# Minibinder substitutions against a small secreted protein from Sordariomycetes

The target is a small secreted protein from Sordariomycetes, or possibly one domain of it.

Target sequence: MRLSIVNFLGLLGVSSHVAAYTPLNITALSTRNGYSVIECWQIDSIPVEARAALNYAFGGDLTRAEWSIIQPRTTVGEAWAPAVQLTVIVNGLIRITSPAPKNASQAMPLPGSEDAAQPPETTLAYIQPGTVSSSLVIAADMKNMSVHAGHFTEFPGDEPTVLVQIPWAGNAAPEHTVLGEGPCHRGSWTF

Starting binder sequence: GLEQMFNDYIDEIKSFFLNQDFDPEDIDEHLEIAKEKGEKVLEDLEESGKTEDPEAKDQAMRKLLSIITEAYKGINIAGQRREIAERQ

Every structure and binding outcome described here is a computational prediction, not a measurement.

1. The first mutant carries R87P, in helix 3 of the binder, where the arginine hydrogen-bonds to the backbone of target F191. Introducing R87P sharply lowers predicted affinity, and the starting design remains the running best. The mutant cannot be placed reliably on the target. Proline cannot donate that hydrogen bond and may also distort the end of the helix.

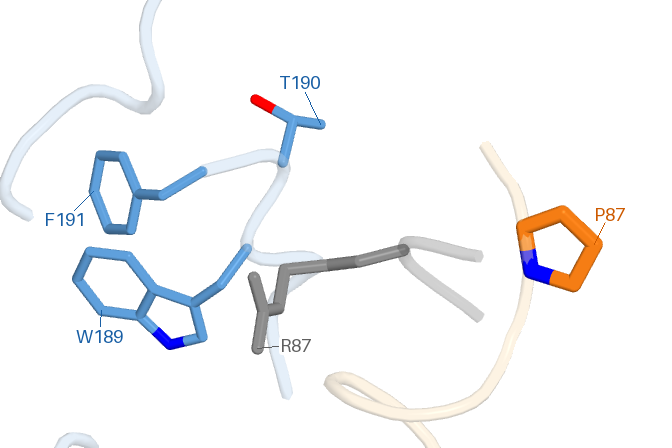
R87P overlaid on the earlier design's pose, with the old side chain in gray, the new one in orange and target W189, T190 and F191 in blue. Dashes in these pictures mark polar contacts in a single prediction; the text counts only contacts that most of the models share.

2. R87H replaces the same arginine, the partner of target F191, with histidine. This variant looks like a worse binder than the running best in the prediction and is dropped. Its binding mode is also uncertain. Histidine suits a helix better than proline but probably lacks arginine's reach.

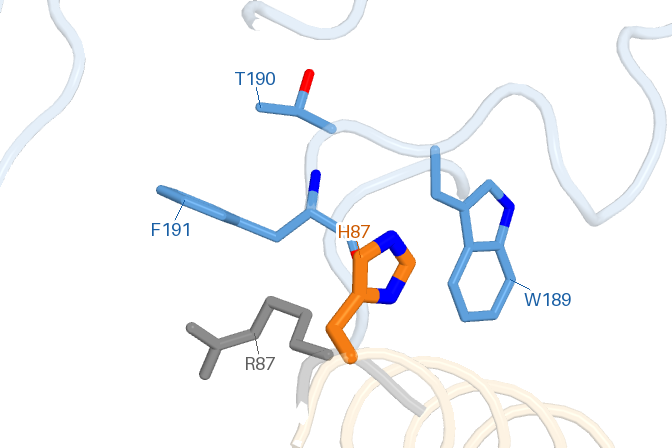
R87H with target W189, T190 and F191.

3. Y9F removes the hydroxyl from a helix 1 tyrosine that only grazes target R95, Y126 and P156. The mutant is predicted to engage the target far less strongly than the running best and is set aside. No dependable complex emerges, and the tyrosine's faint contacts do not explain so large a loss.

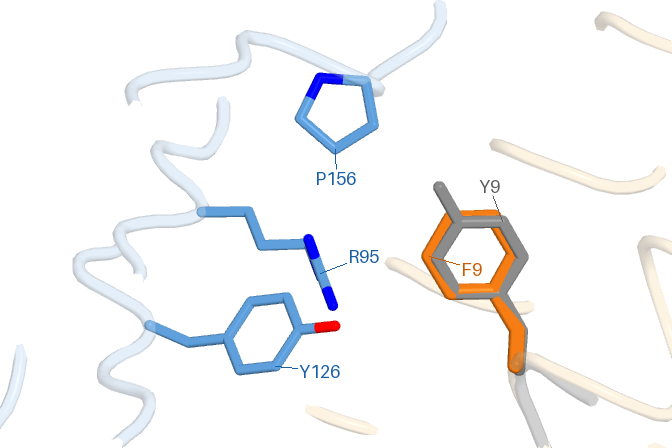
Y9F with target R95, Y126 and P156.

4. K73G removes the side chain of a helix 3 lysine whose backbone hydrogen-bonds to target Q128. Under K73G, computed binding is better, and the mutant becomes the running best. Glycine keeps the backbone bond, while binder M61 loses contact with target R73. The lysine side chain seems dispensable, though the contacts do not show why removing it helps.

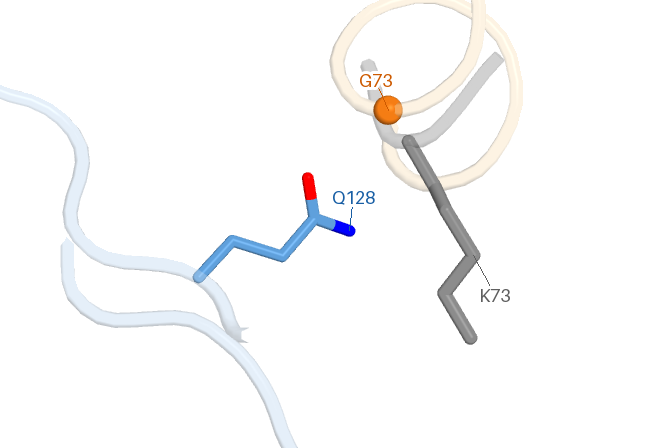
K73G with target Q128.

5. Q80N shortens a helix 3 glutamine that rests against target T131, W189 and F191 and hydrogen-bonds to the backbone of V132. Introducing it greatly lowers expected affinity, so Q80 stays. The mutant has no convincing position on the target. With one methylene fewer, the amide may fall short of the target backbone.

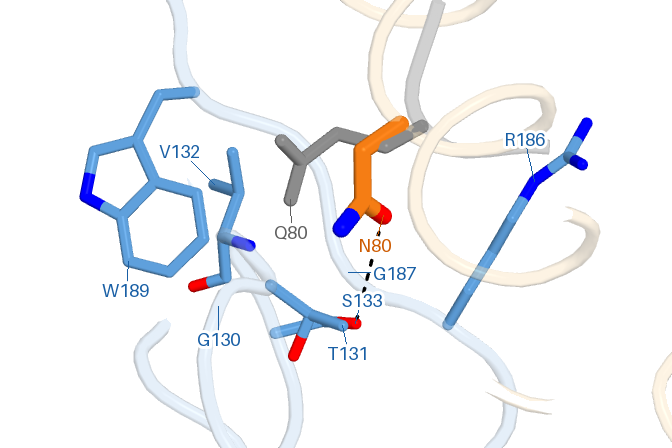
Q80N with target G130 to S133, R186, G187 and W189.

6. E12R reverses the charge of a helix 1 glutamate that forms a salt bridge with target R95, lies against L124 and hydrogen-bonds to Y126. The modelled variant looks like a far worse binder than the running best and is discarded. Its placement is unreliable. The likely cause is that attraction to target R95 turns into repulsion.

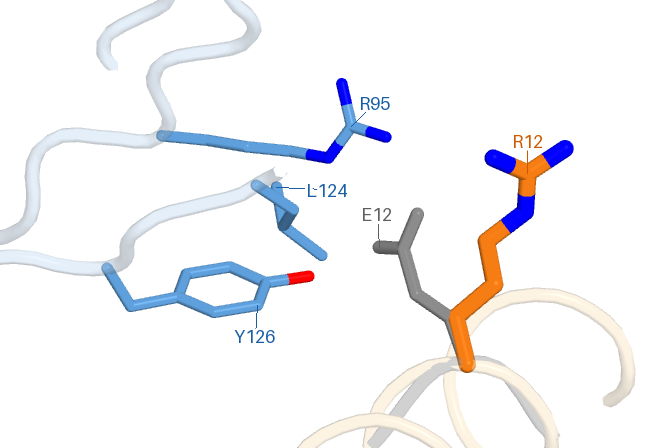
E12R overlaid on the earlier design's pose, with target R95, L124 and Y126.

7. Q20L changes a helix 1 glutamine that touches target P183 and H185 and shares a backbone-to-backbone hydrogen bond with R186. The mutant is predicted to engage the target far more strongly than the running best, so Q20L is carried forward with K73G. Leucine keeps all these contacts, and binder F16 trades target P183 for A125. A nonpolar side chain probably suits the proline and histidine rings better than an amide, which is costly to strip of water.

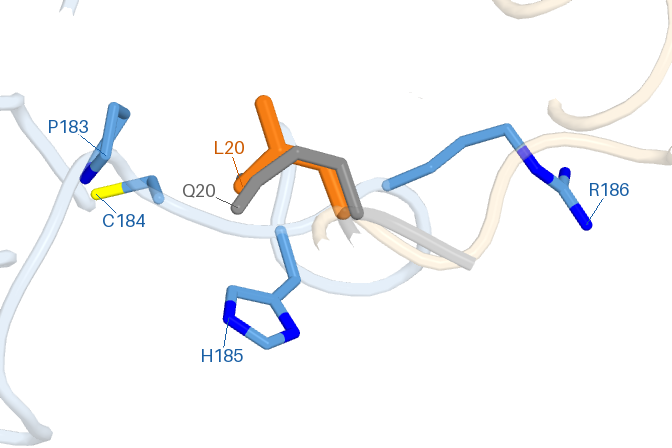
Q20L with target P183, C184, H185 and R186.

8. N76H replaces a helix 3 asparagine in light contact with target Q128, T131, S134 and W189. Under N76H, modelled binding is worse, and the asparagine is retained. Histidine sits against target S134, but its ring may fit less comfortably among these loop residues than a small amide.

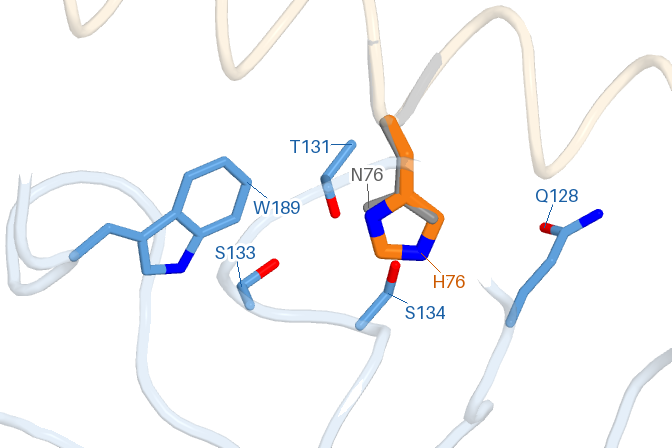
N76H with target Q128, T131, S133, S134 and W189.

9. I77Y puts tyrosine in place of a helix 3 isoleucine that just brushes target T131. Introducing it keeps predicted affinity about the same, and it is not adopted. The tyrosine only skims target G130 and T131. Nearby, binder Y72 shifts its hydrogen bond to the backbone of target Y126 and meets Q128, while binder N76 bonds to target S134. Position 77 seems too peripheral for the larger ring to matter.

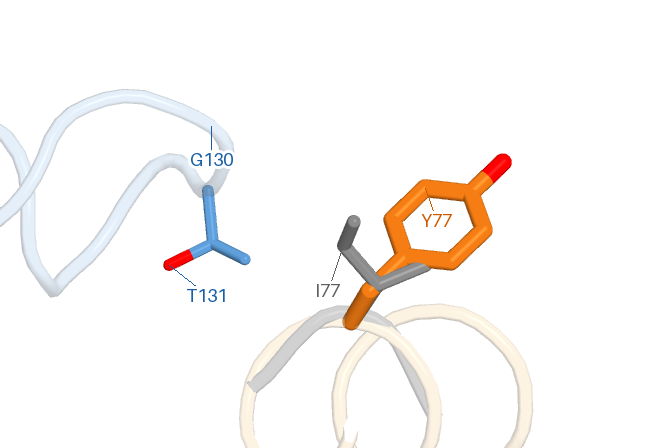
I77Y with target G130 and T131.

10. Q80F substitutes phenylalanine for the glutamine that now touches target T131 and W189 and bonds to the V132 backbone. In the prediction this variant looks like a much worse binder than the running best, and it is dropped. The ring lies against target W189 and F191 but gives up T131 and the V132 bond, and binder Y72 rearranges as in the previous mutant. Together with Q80N, this suggests that the site needs both glutamine's length and its polar tip.

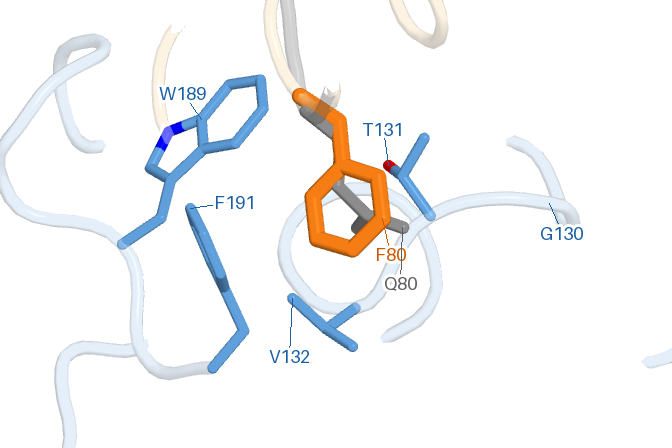
Q80F with target G130, T131, V132, W189 and F191.

11. D58W replaces a helix 3 aspartate that forms a salt bridge with target R73. The mutant is expected to engage the target far less strongly than the running best, so D58 stays. No trustworthy bound arrangement results. Tryptophan can stack on arginine, but here it apparently cannot make up for the lost charge pair.

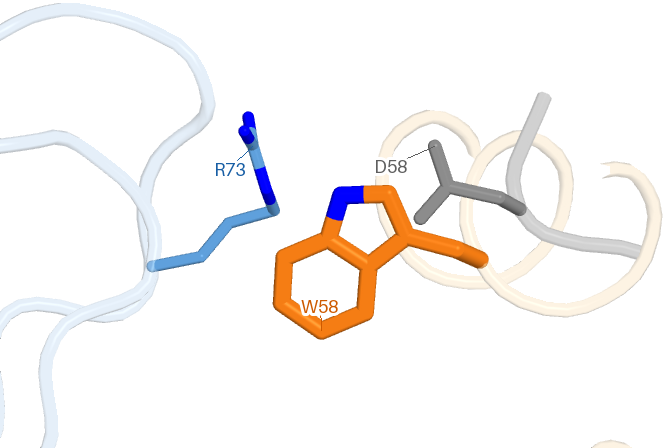
D58W with target R73.

12. F16Y adds a hydroxyl to a helix 1 phenylalanine lying across target strand residues L124, A125 and Y126. Under F16Y, predicted binding is better, and the substitution joins K73G and Q20L in the running best. Tyrosine preserves the packing and adds a hydrogen bond to the backbone of target Y126, which plausibly accounts for the gain.

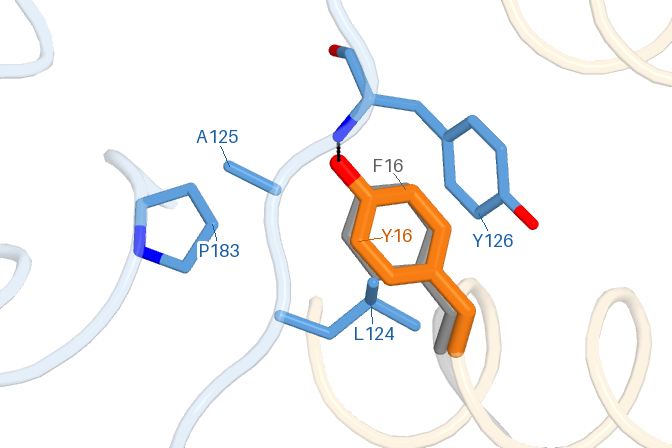
F16Y with target L124, A125, Y126 and P183.

13. G79Q adds a side chain at a helix 3 glycine that scarcely reaches target R186 and W189. Introducing it lowers computed affinity, and the glycine is kept. Glutamine leans on target R186, and binder R87 gains a bond to the backbone of target F191. However, binder F22 and Q80 lose target W189, and binder E83 no longer rests on target G187. The added bulk may push this target loop away from its other partners.

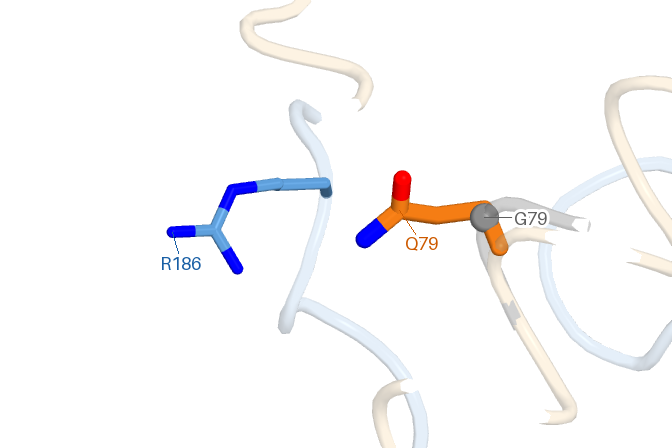
G79Q with target R186.

14. N76D puts a negative charge in place of the asparagine, which now lightly touches target Q128, T131, S133, S134 and W189. The modelled variant looks like a worse binder than the running best and is not kept. Aspartate hydrogen-bonds to target T131 and S134 and rests against T131. Binder Y72 trades target L93 for Q128 and moves its bond to the Y126 backbone, while binder M61 loses target R73. The new bonds may not repay the cost of partly burying a charge, and this result and N76H both point to a small, neutral residue here.

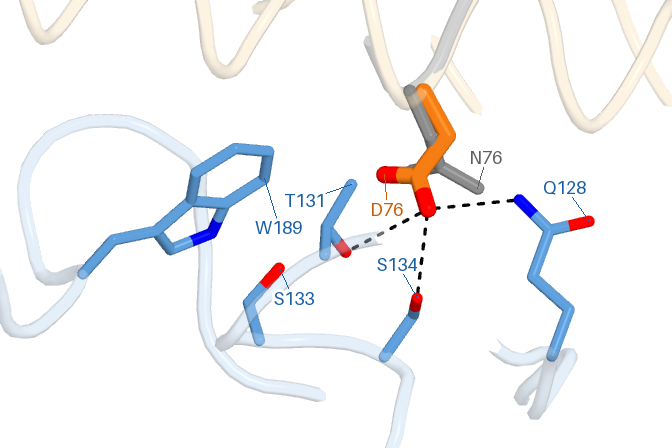
N76D with target Q128, T131, S133, S134 and W189.

15. Y72I replaces a helix 3 tyrosine that contacts target L93 and Y126 and hydrogen-bonds to the latter. The mutant is predicted to engage the target more strongly than the running best and takes its place. Isoleucine loses the bond but packs against target L93, Y126 and Q128. Binder I13 now reaches target Y126 and binder N76 bonds to target Q128, although binder Q80 and E83 lose target W189 and G187, respectively. The smaller side chain may let the helices settle more closely around target Y126.

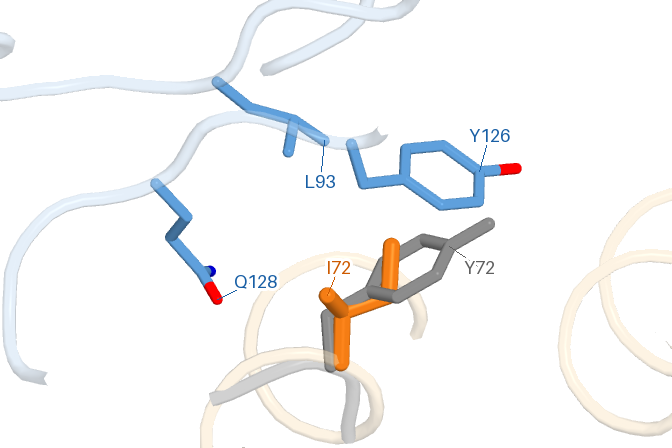
Y72I with target L93, Y126 and Q128.

16. E86W replaces a helix 3 glutamate that forms a salt bridge with target R186. Under E86W, predicted binding is essentially unaffected, and the running best stays as it is. Tryptophan makes no lasting contact with the target. The salt bridge probably contributes little, perhaps because binder E83 also pairs with target R186.

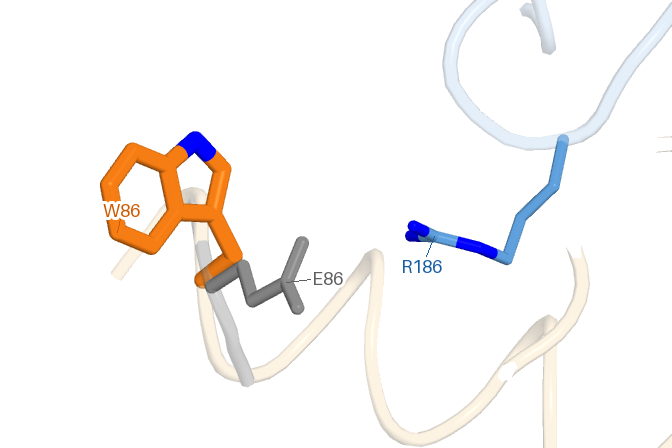
E86W with target R186.

The best design overall carries F16Y, Q20L, Y72I and K73G. It is predicted to bind far better than the starting design, and its interface is modelled with confidence.

Final binder sequence: GLEQMFNDYIDEIKSYFLNLDFDPEDIDEHLEIAKEKGEKVLEDLEESGKTEDPEAKDQAMRKLLSIITEAIGGINIAGQRREIAERQ

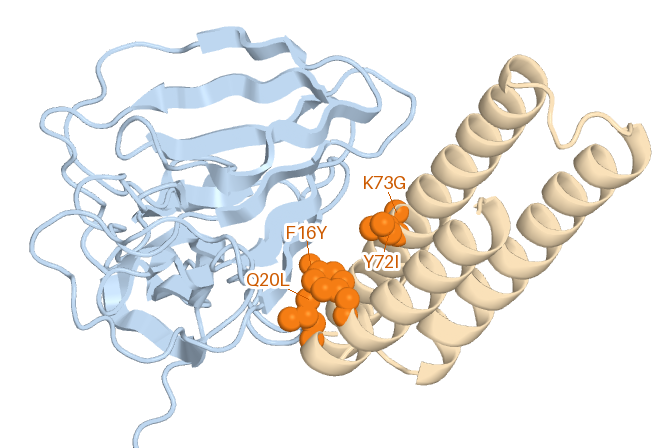
The final complex, with the target in pale blue, the binder in pale orange and the side chains that differ from the start as orange spheres.

The predictions favor a binder that holds this target with helices 1 and 3. On helix 1, they favor an acidic residue at 12 facing target R95, tyrosine at 16 to pack along L124 to Y126 and bond to that strand's backbone, and a nonpolar leucine at 20 against target P183 and H185. Tyrosine is also preferred to phenylalanine at binder position 9, for reasons the contacts leave open.

On helix 3, they favor aspartate at 58 for target R73, a compact hydrophobic residue at 72 beside target L93 and Y126, and glycine over lysine at 73. They also favor a small neutral amide at 76, glutamine at 80 to reach the backbone of target V132, and arginine at 87 for the backbone of the target's C-terminal segment.

The changes to avoid, on these predictions, are losing the charge pairs at binder positions 12 and 58, shortening Q80 or making it aromatic, adding bulk at 79, placing a ring or a negative charge at 76, and putting proline or histidine at 87. The large aromatic residues tried at 77 and 86 bring no predicted benefit.